# Mutational analysis of a minibinder against a RelE/StbE family toxin

The target is a RelE/StbE family addiction module toxin from Parabacteroides, or possibly one domain of it.

Target sequence: MEYIVKWMPIAQLDLEDIYQFYLSKSEQVANDIWNRLLESADPLKIFAYAGPVEPLLANREKEYHSLVVEKHFKLIYYIEGNNVRITAVWDIRRDPEYLKYSIK

Starting minibinder: MNLEELSVEEVLDLFADEALEYIQERQDKPPEEIRKEREKKLKKYEKNEDEAYKSVMKKREIFKKKRKNQ

Modelled complex:
């Protein structure tokens, strides 16, 4: 069974923030990073449960999972039917309070 | 230094502290205020979830072509 990975609009805001930071250094570098972050979700098409349940978001209505990608980030997502819905791209060193406020 | 010669992993390692500072500076306000700002933007995008998805996929395809041409 193959899942459809969907980047939710709120996750797109995270991608744009990361993109803008690297764009100031090099357009090619920013483009490469954009592509690698999108590609980092491809395994979830097959292994949607590869990421463990995210403890910071326990007791939410949705069951959030996280997958560490590219060493520095977590993809935050939940599974709904055949969809893997990515809701955040999170720098793992950021204050976790902001993650809890950014995800319902 | 030619950043374009570095791998993505190397670039992310090189700028990890600066990238974190960049994001924290942009969010130097109470978490509740940041949440409100993101909810406002989210309402705009939720009306157009399919367009947001298409925009992300379109950028991915464009950036692939640019990389191949270099």
């Amino acid at each position: 069974m193959e899942y459809i990975v969907k980047w939710m609009p709120i996750a797109q805001l995270d991608l744009e923030d990361i993109y803008q930071f690297y764009l100031s250094k090099s357009e090619q570098v920013a483009n490469d990073i954009w592509n690698r972050l999108l590609e980092s979700a491809d395994p979830l098409k097959i292994f949607a449960y590869a990421g463990p349940v995210e403890p910071l978001l326990a007791n939410r209505e949705k069951e959030y999972h996280s997958l560490v990608v590219e060493k520095h980030f977590k993809l935050i997502y939940y599974i709904e039917g055949n969809n893997v819905r990515i809701t955040a791209v999170w720098d793992i060193r950021r204050d976790p309070e902001y993650l809890k406020y950014s995800i319902k | 230094m030619n950043l374009e010669e570095l791998s993505v992993e190397e670039v992310l390692d090189l700028f990890a502290d600066e990238a974190l500072e960049y994001i924290q500076e942009r969010q130097d306000k109470p978490p509740e205020e940041i949440r409100k700002e993101r909810e406002k933007k989210l309402k705009k995008y939720e009306k157009n979830e399919d367009e947001a998805y298409k925009s992300v996929m379109k950028k991915r395809e464009i950036f692939k072509k640019k990389r191949k041409n270099q």

All structures here are generated by a model, and all effects on binding are predicted from them rather than measured.

1. The first candidate carries V11Y and E18I in the binder's first helix. V11 rests against target Y22 and V29, while E18 touches target F21 and forms a salt bridge with K25. Predicted affinity falls sharply, and the starting design remains the running best. The model cannot place the mutant reliably, so its contacts are unknown. Crowding by the tyrosine and loss of the charge pair are both plausible causes.

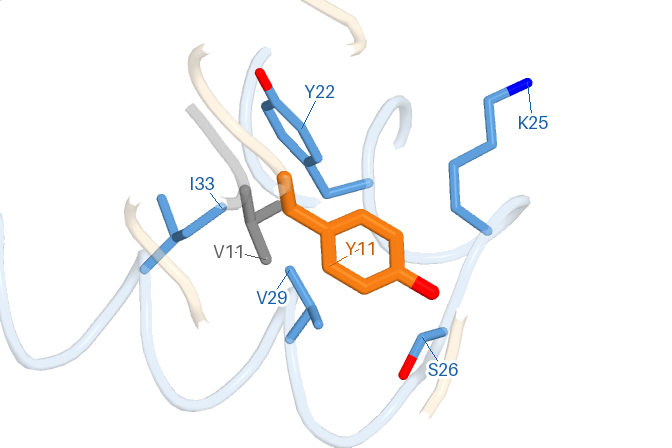
V11Y, with the old side chain in gray, the new one in orange, and target Y22, K25, S26, V29 and I33 in blue. Here and below, any dashes link polar atoms that lie close in one sampled model; a bond that most other predictions lack is treated as absent in the text.

2. E4T changes a loop residue that hydrogen-bonds to target S26 and touches Q28. R38I replaces a second-helix arginine that bonds to the backbone of target I10 and pairs with D14. Predicted affinity is essentially unchanged, and neither mutation is kept. T4 still meets target Q28, and I38 lies against target I10 and S102. The polar bonds appear dispensable, or else the new packing compensates for them.

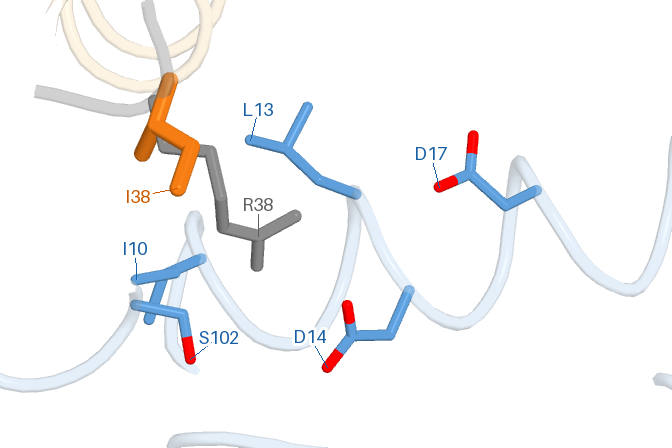
R38I beside target I10, L13, D14, D17 and S102.

3. Y53H and R60G both lie in the third helix, where Y53 touches target K6, and R60 lies along target L38 and E39 and pairs with D42. The calculation strongly favors this candidate, which becomes the running best. H53 keeps the K6 contact, meets target W7 and hydrogen-bonds to its backbone, while the backbone of G60 bonds to target N35. Smaller side chains may let the helix settle closer, although the two contributions cannot be separated.

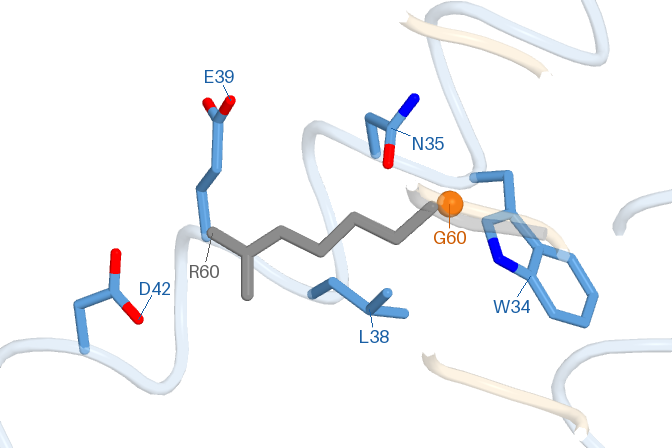
R60G with target W34, N35, L38, E39 and D42.

4. This candidate combines E9S, at a first-helix position without lasting target contact, and A19L, where the alanine touches target F21. Predicted affinity holds level, so the running best stands. S9 is likewise unengaged, and L19 extends to target F73 as well as F21. Losses elsewhere, including the packing of binder H53 against target W7, may offset the added contact.

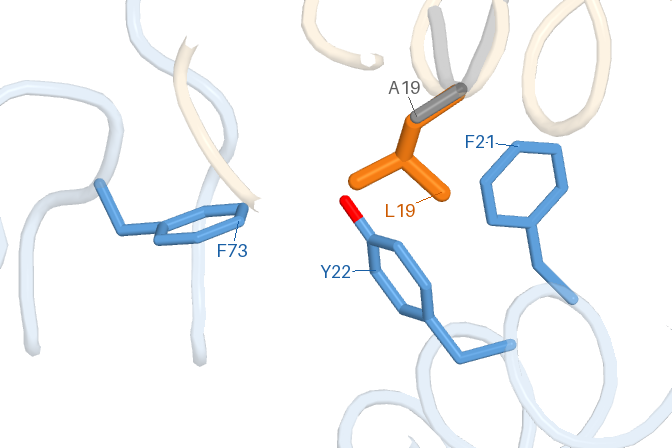
A19L near target F21, Y22 and F73.

5. E4L replaces the glutamate that meets target S26 and Q28, and V11F enlarges the valine against target Y22 and V29. Predicted affinity falls, and the pair is discarded. L4 has no stable partner. F11 adds target K25 and S26, but binder L12 loses target F73 and binder F15 loses target Y22, suggesting that the ring displaces its neighbors.

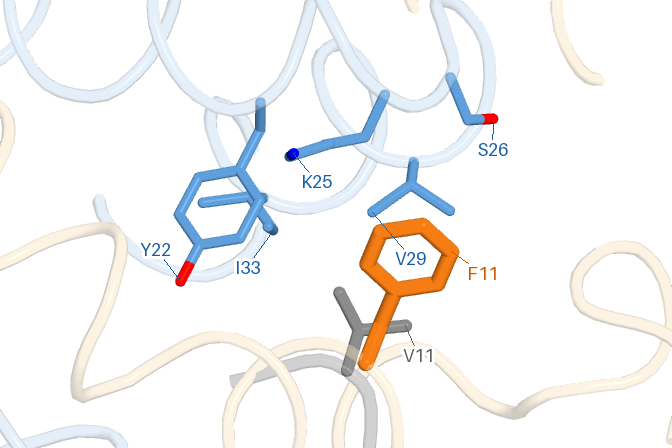
V11F among target Y22, K25, S26, V29 and I33.

6. A16L and Y22R alter the first helix, where the backbone of A16 bonds to target R93 and binder Y22 leans on target F21. The calculation disfavors the candidate. Both contacts survive, and L16 also packs against target H72 and R93, yet binder L12 parts from target I33 and F73. Extra bulk at position 16 may shift the helix, or arginine may be a poorer partner for the F21 ring.

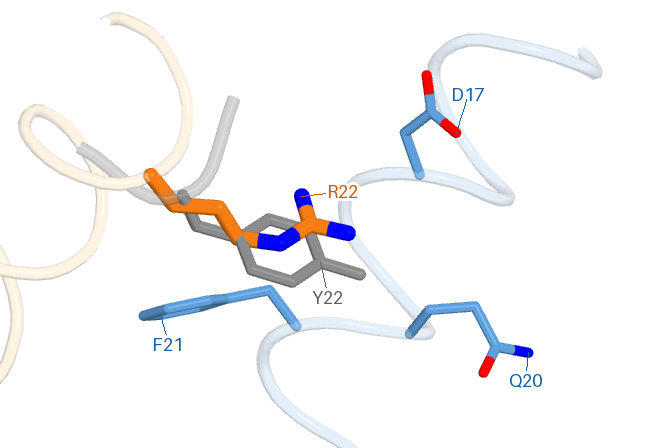
Binder Y22R with target D17, Q20 and F21.

7. V11W puts an indole at the contact with target Y22 and V29, and H53K replaces the histidine that engages target K6 and W7. Predicted affinity drops. W11 also covers target K25 and S26, while binder E4 loses its contacts and binder L12 loses target F73. K53 only grazes target Q12. Crowding at position 11 and the lost bond to W7 probably both matter.

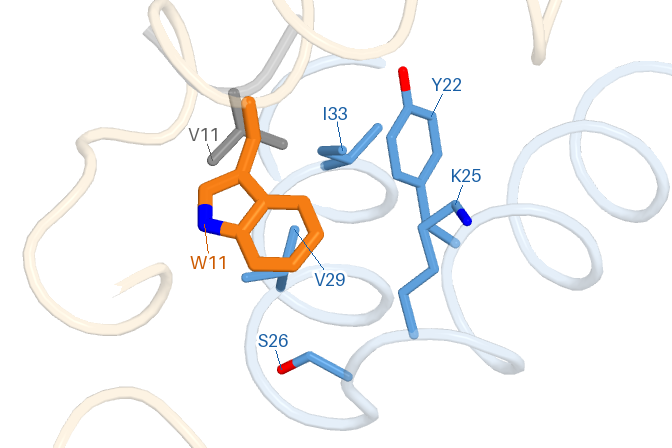
V11W against target Y22, K25, S26, V29 and I33.

8. D50W and K59I remove two charges from the third helix. D50 pairs with target K6, and K59 pairs with target E16 while lying against W34. This combination is disfavored by the calculation. W50 finds no lasting partner, and I59 retains only W34. The likely cost is that two salt bridges are surrendered without new hydrophobic partners in return.

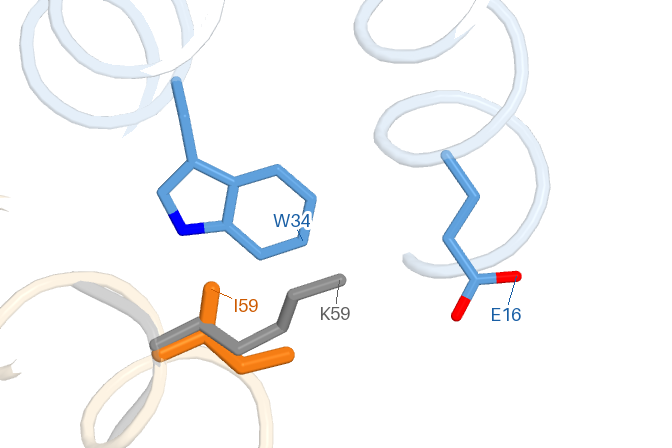
K59I beside target E16 and W34.

9. R38E reverses the charge of a residue that contacts target I10, L13 and D14, and A52Y enlarges a third-helix alanine next to target P9. Predicted affinity falls steeply. E38 scarcely reaches I10, and Y52 meets target Q12, which loses its hydrogen bonds to binder Y45 and S55. Since isoleucine was tolerated at position 38, repulsion from target D14 or crowding around Q12 is a likelier cause than the absence of arginine.

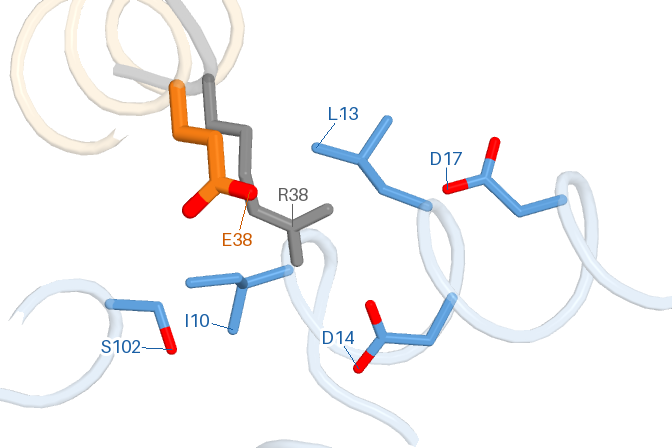
R38E with target I10, L13, D14, D17 and S102.

10. E9S returns, now with P31T. E9 has no stable target contact, whereas P31, in the loop after the first helix, touches target E97, Y98 and Y101. Predicted affinity rises, and both mutations enter the running best. S9 brushes target E70 and K71, and T31 makes no persistent contact. Binder V8 gains target E70 and binder L12 gains target H72, so releasing the loop may let the first helix seat better, although neither mutation is tested alone.

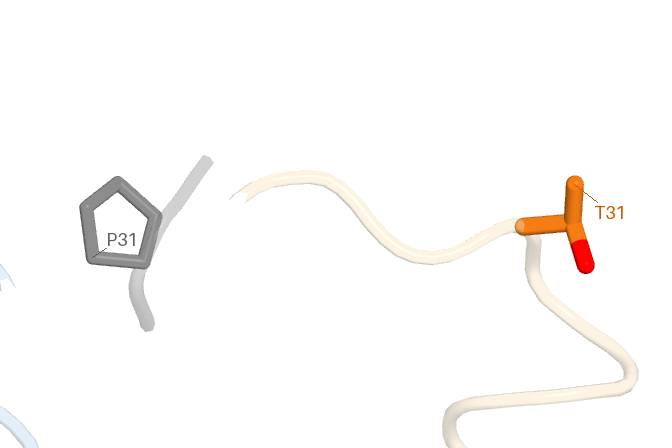
P31T, with the old binder laid onto the new pose and no target residue near enough to draw.

11. L12P is combined with Y22R. L12 sits among target Y22, I33, E70, H72 and F73, and binder Y22 touches target D17 and F21. The calculation strongly disfavors the pair. P12 contacts only target Y22 and V29, and R22 keeps only F21. Proline probably distorts the helix while vacating a largely hydrophobic site, and the arginine, also present in candidate 6, may add to the loss.

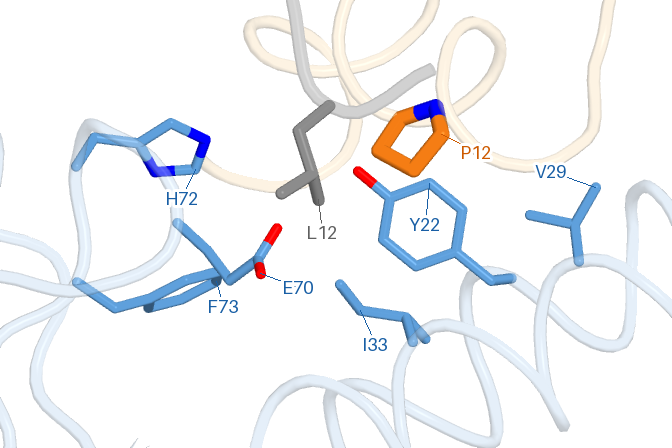
L12P amid target Y22, V29, I33, E70, H72 and F73.

12. E46F changes a second-helix residue touching target P9, and R67T shortens a third-helix arginine salt-bridged to target D32. The calculation shows no clear preference, and the running best is retained. F46 still meets P9, and T67 hydrogen-bonds to D32. Each position keeps its partner, which may explain the tolerance.

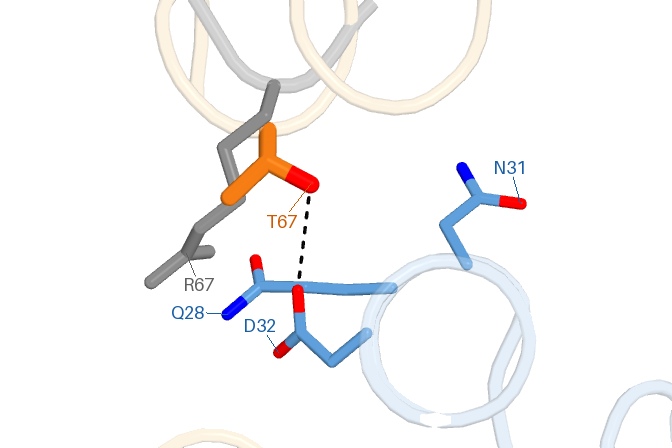
R67T near target Q28, N31 and D32.

13. K59F and G60V alter adjacent residues. K59 engages target E16 and W34, and the G60 backbone bonds to target N35. Predicted affinity declines. F59 lies against target Y19 and W34, and V60 reaches target L38, but the salt bridge and the backbone bond are gone. As with K59I, hydrophobic contact seems a poor substitute for the charge pair, and valine may also hold the helix away from N35.

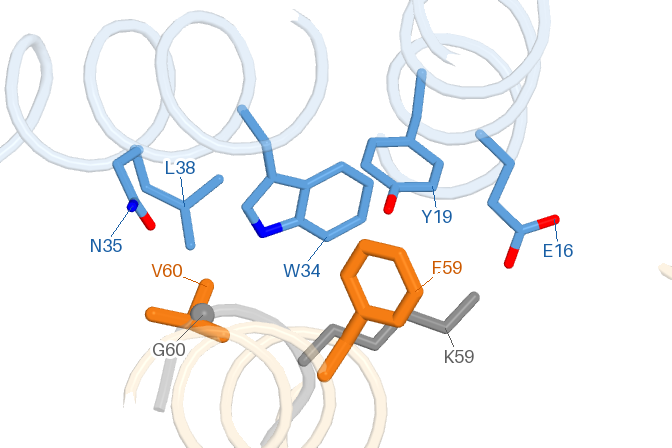
K59F and G60V with target E16, Y19, W34, N35 and L38.

14. A19L is tried again, together with I62E. A19 touches target F21, while I62, in the third helix, has no regular target partner. The candidate is favored by the calculation and becomes the running best. L19 now meets target I18, F21 and F73, E62 stays off the interface, and binder H53 gains a backbone-to-backbone hydrogen bond with target W7. Fuller hydrophobic packing is a plausible reason, but A19L brought no gain in candidate 4, so I62E or the changed background may matter.

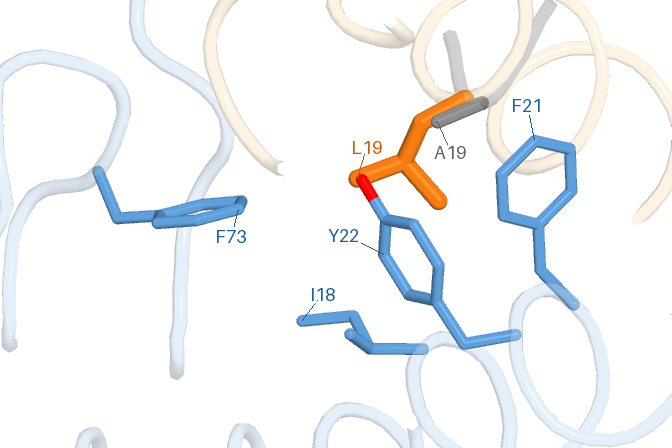
A19L against target I18, F21, Y22 and F73.

15. L20H replaces a first-helix leucine lying along target D91, R93 and R94, and A52L enlarges the alanine beside target P9 and Q12. A large fall in predicted affinity follows. H20 loses D91, L52 loses P9, and the backbone pairing of binder H53 with target W7 disappears. The resemblance to candidate 9 suggests that position 52 has little room, though histidine may also fit poorly beside the two arginines.

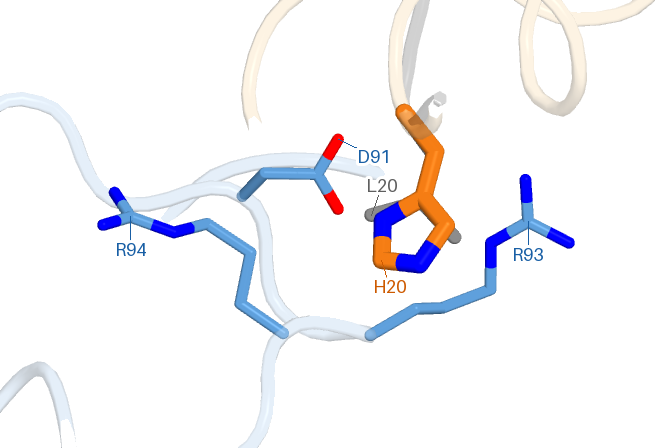
L20H beside target D91, R93 and R94.

16. L3S changes a loop residue touching target K25. D28Y, at the end of the first helix, replaces an aspartate that pairs with target R94 and contacts Y98. Predicted affinity falls. S3 disengages, binder E4 loses target S26 and Q28, and Y28 keeps only Y98. Anchoring is probably weakened at both ends of the helix.

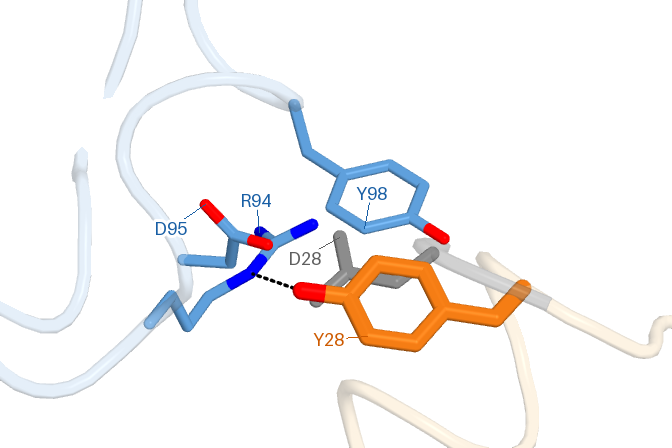
D28Y with target R94, D95 and Y98.

17. L12M replaces the leucine contacting target Y22, I33, E70 and F73, and Q70M changes the binder's terminal residue, which grazes target Q28. Predicted affinity hardly moves, and neither mutation is adopted. M12 keeps those partners except Y22, which binder L19 now touches, and M70 rests on Q28. A flexible hydrophobic side chain can apparently stand in for the leucine.

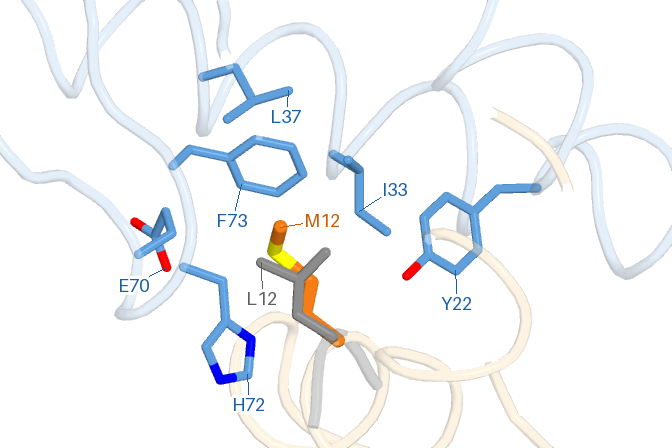
L12M among target Y22, I33, L37, E70, H72 and F73.

The best design overall is candidate 14, which carries E9S, A19L, P31T, Y53H, R60G and I62E. Its predicted affinity is far above that of the starting design, and its interface is modelled with confidence.

Final sequence: MNLEELSVSEVLDLFADELLEYIQERQDKPTEEIRKEREKKLKKYEKNEDEAHKSVMKKGEEFKKKRKNQ

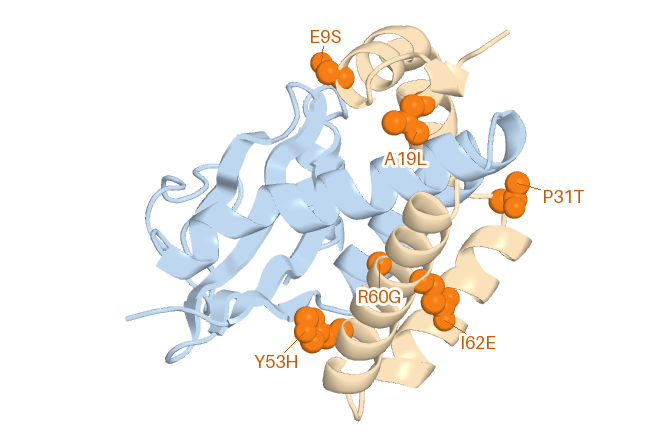
The final complex, with the target in pale blue, the binder in pale orange and the side chains that differ from the start as orange spheres.

Against this target, the predictions favor an interface carried mainly by the binder's first and third helices. In the first, hydrophobic V8, V11, L12, F15 and L19 cover the surface formed by target I18, F21, Y22, V29, I33 and F73. Position 11 is best kept small, position 12 accepts leucine or methionine, and position 19 has room for leucine. Around this core, binder D13, D17, E18 and D28 pair with target K71, R93, K25 and R94, respectively, and binder L20 lies along the two arginines.

In the third helix, the predictions favor alanine at 52, histidine at 53 to bond with the backbone of target W7, and glycine at 60 beside target N35. Binder V56 and F63, which were never varied, cover target W34, while binder D50 and K59 complement target K6 and E16. The contacts of binder P31 and the salt bridge of binder R67 appear expendable.

The calculation disfavors candidates with aromatic residues at 11, proline at 12, arginine at 22, glutamate at 38 or bulk at 52, as well as those that exchange the charges at 28, 50 or 59 for aromatic or aliphatic groups. Because every candidate carries two mutations, these preferences for individual positions remain inferences.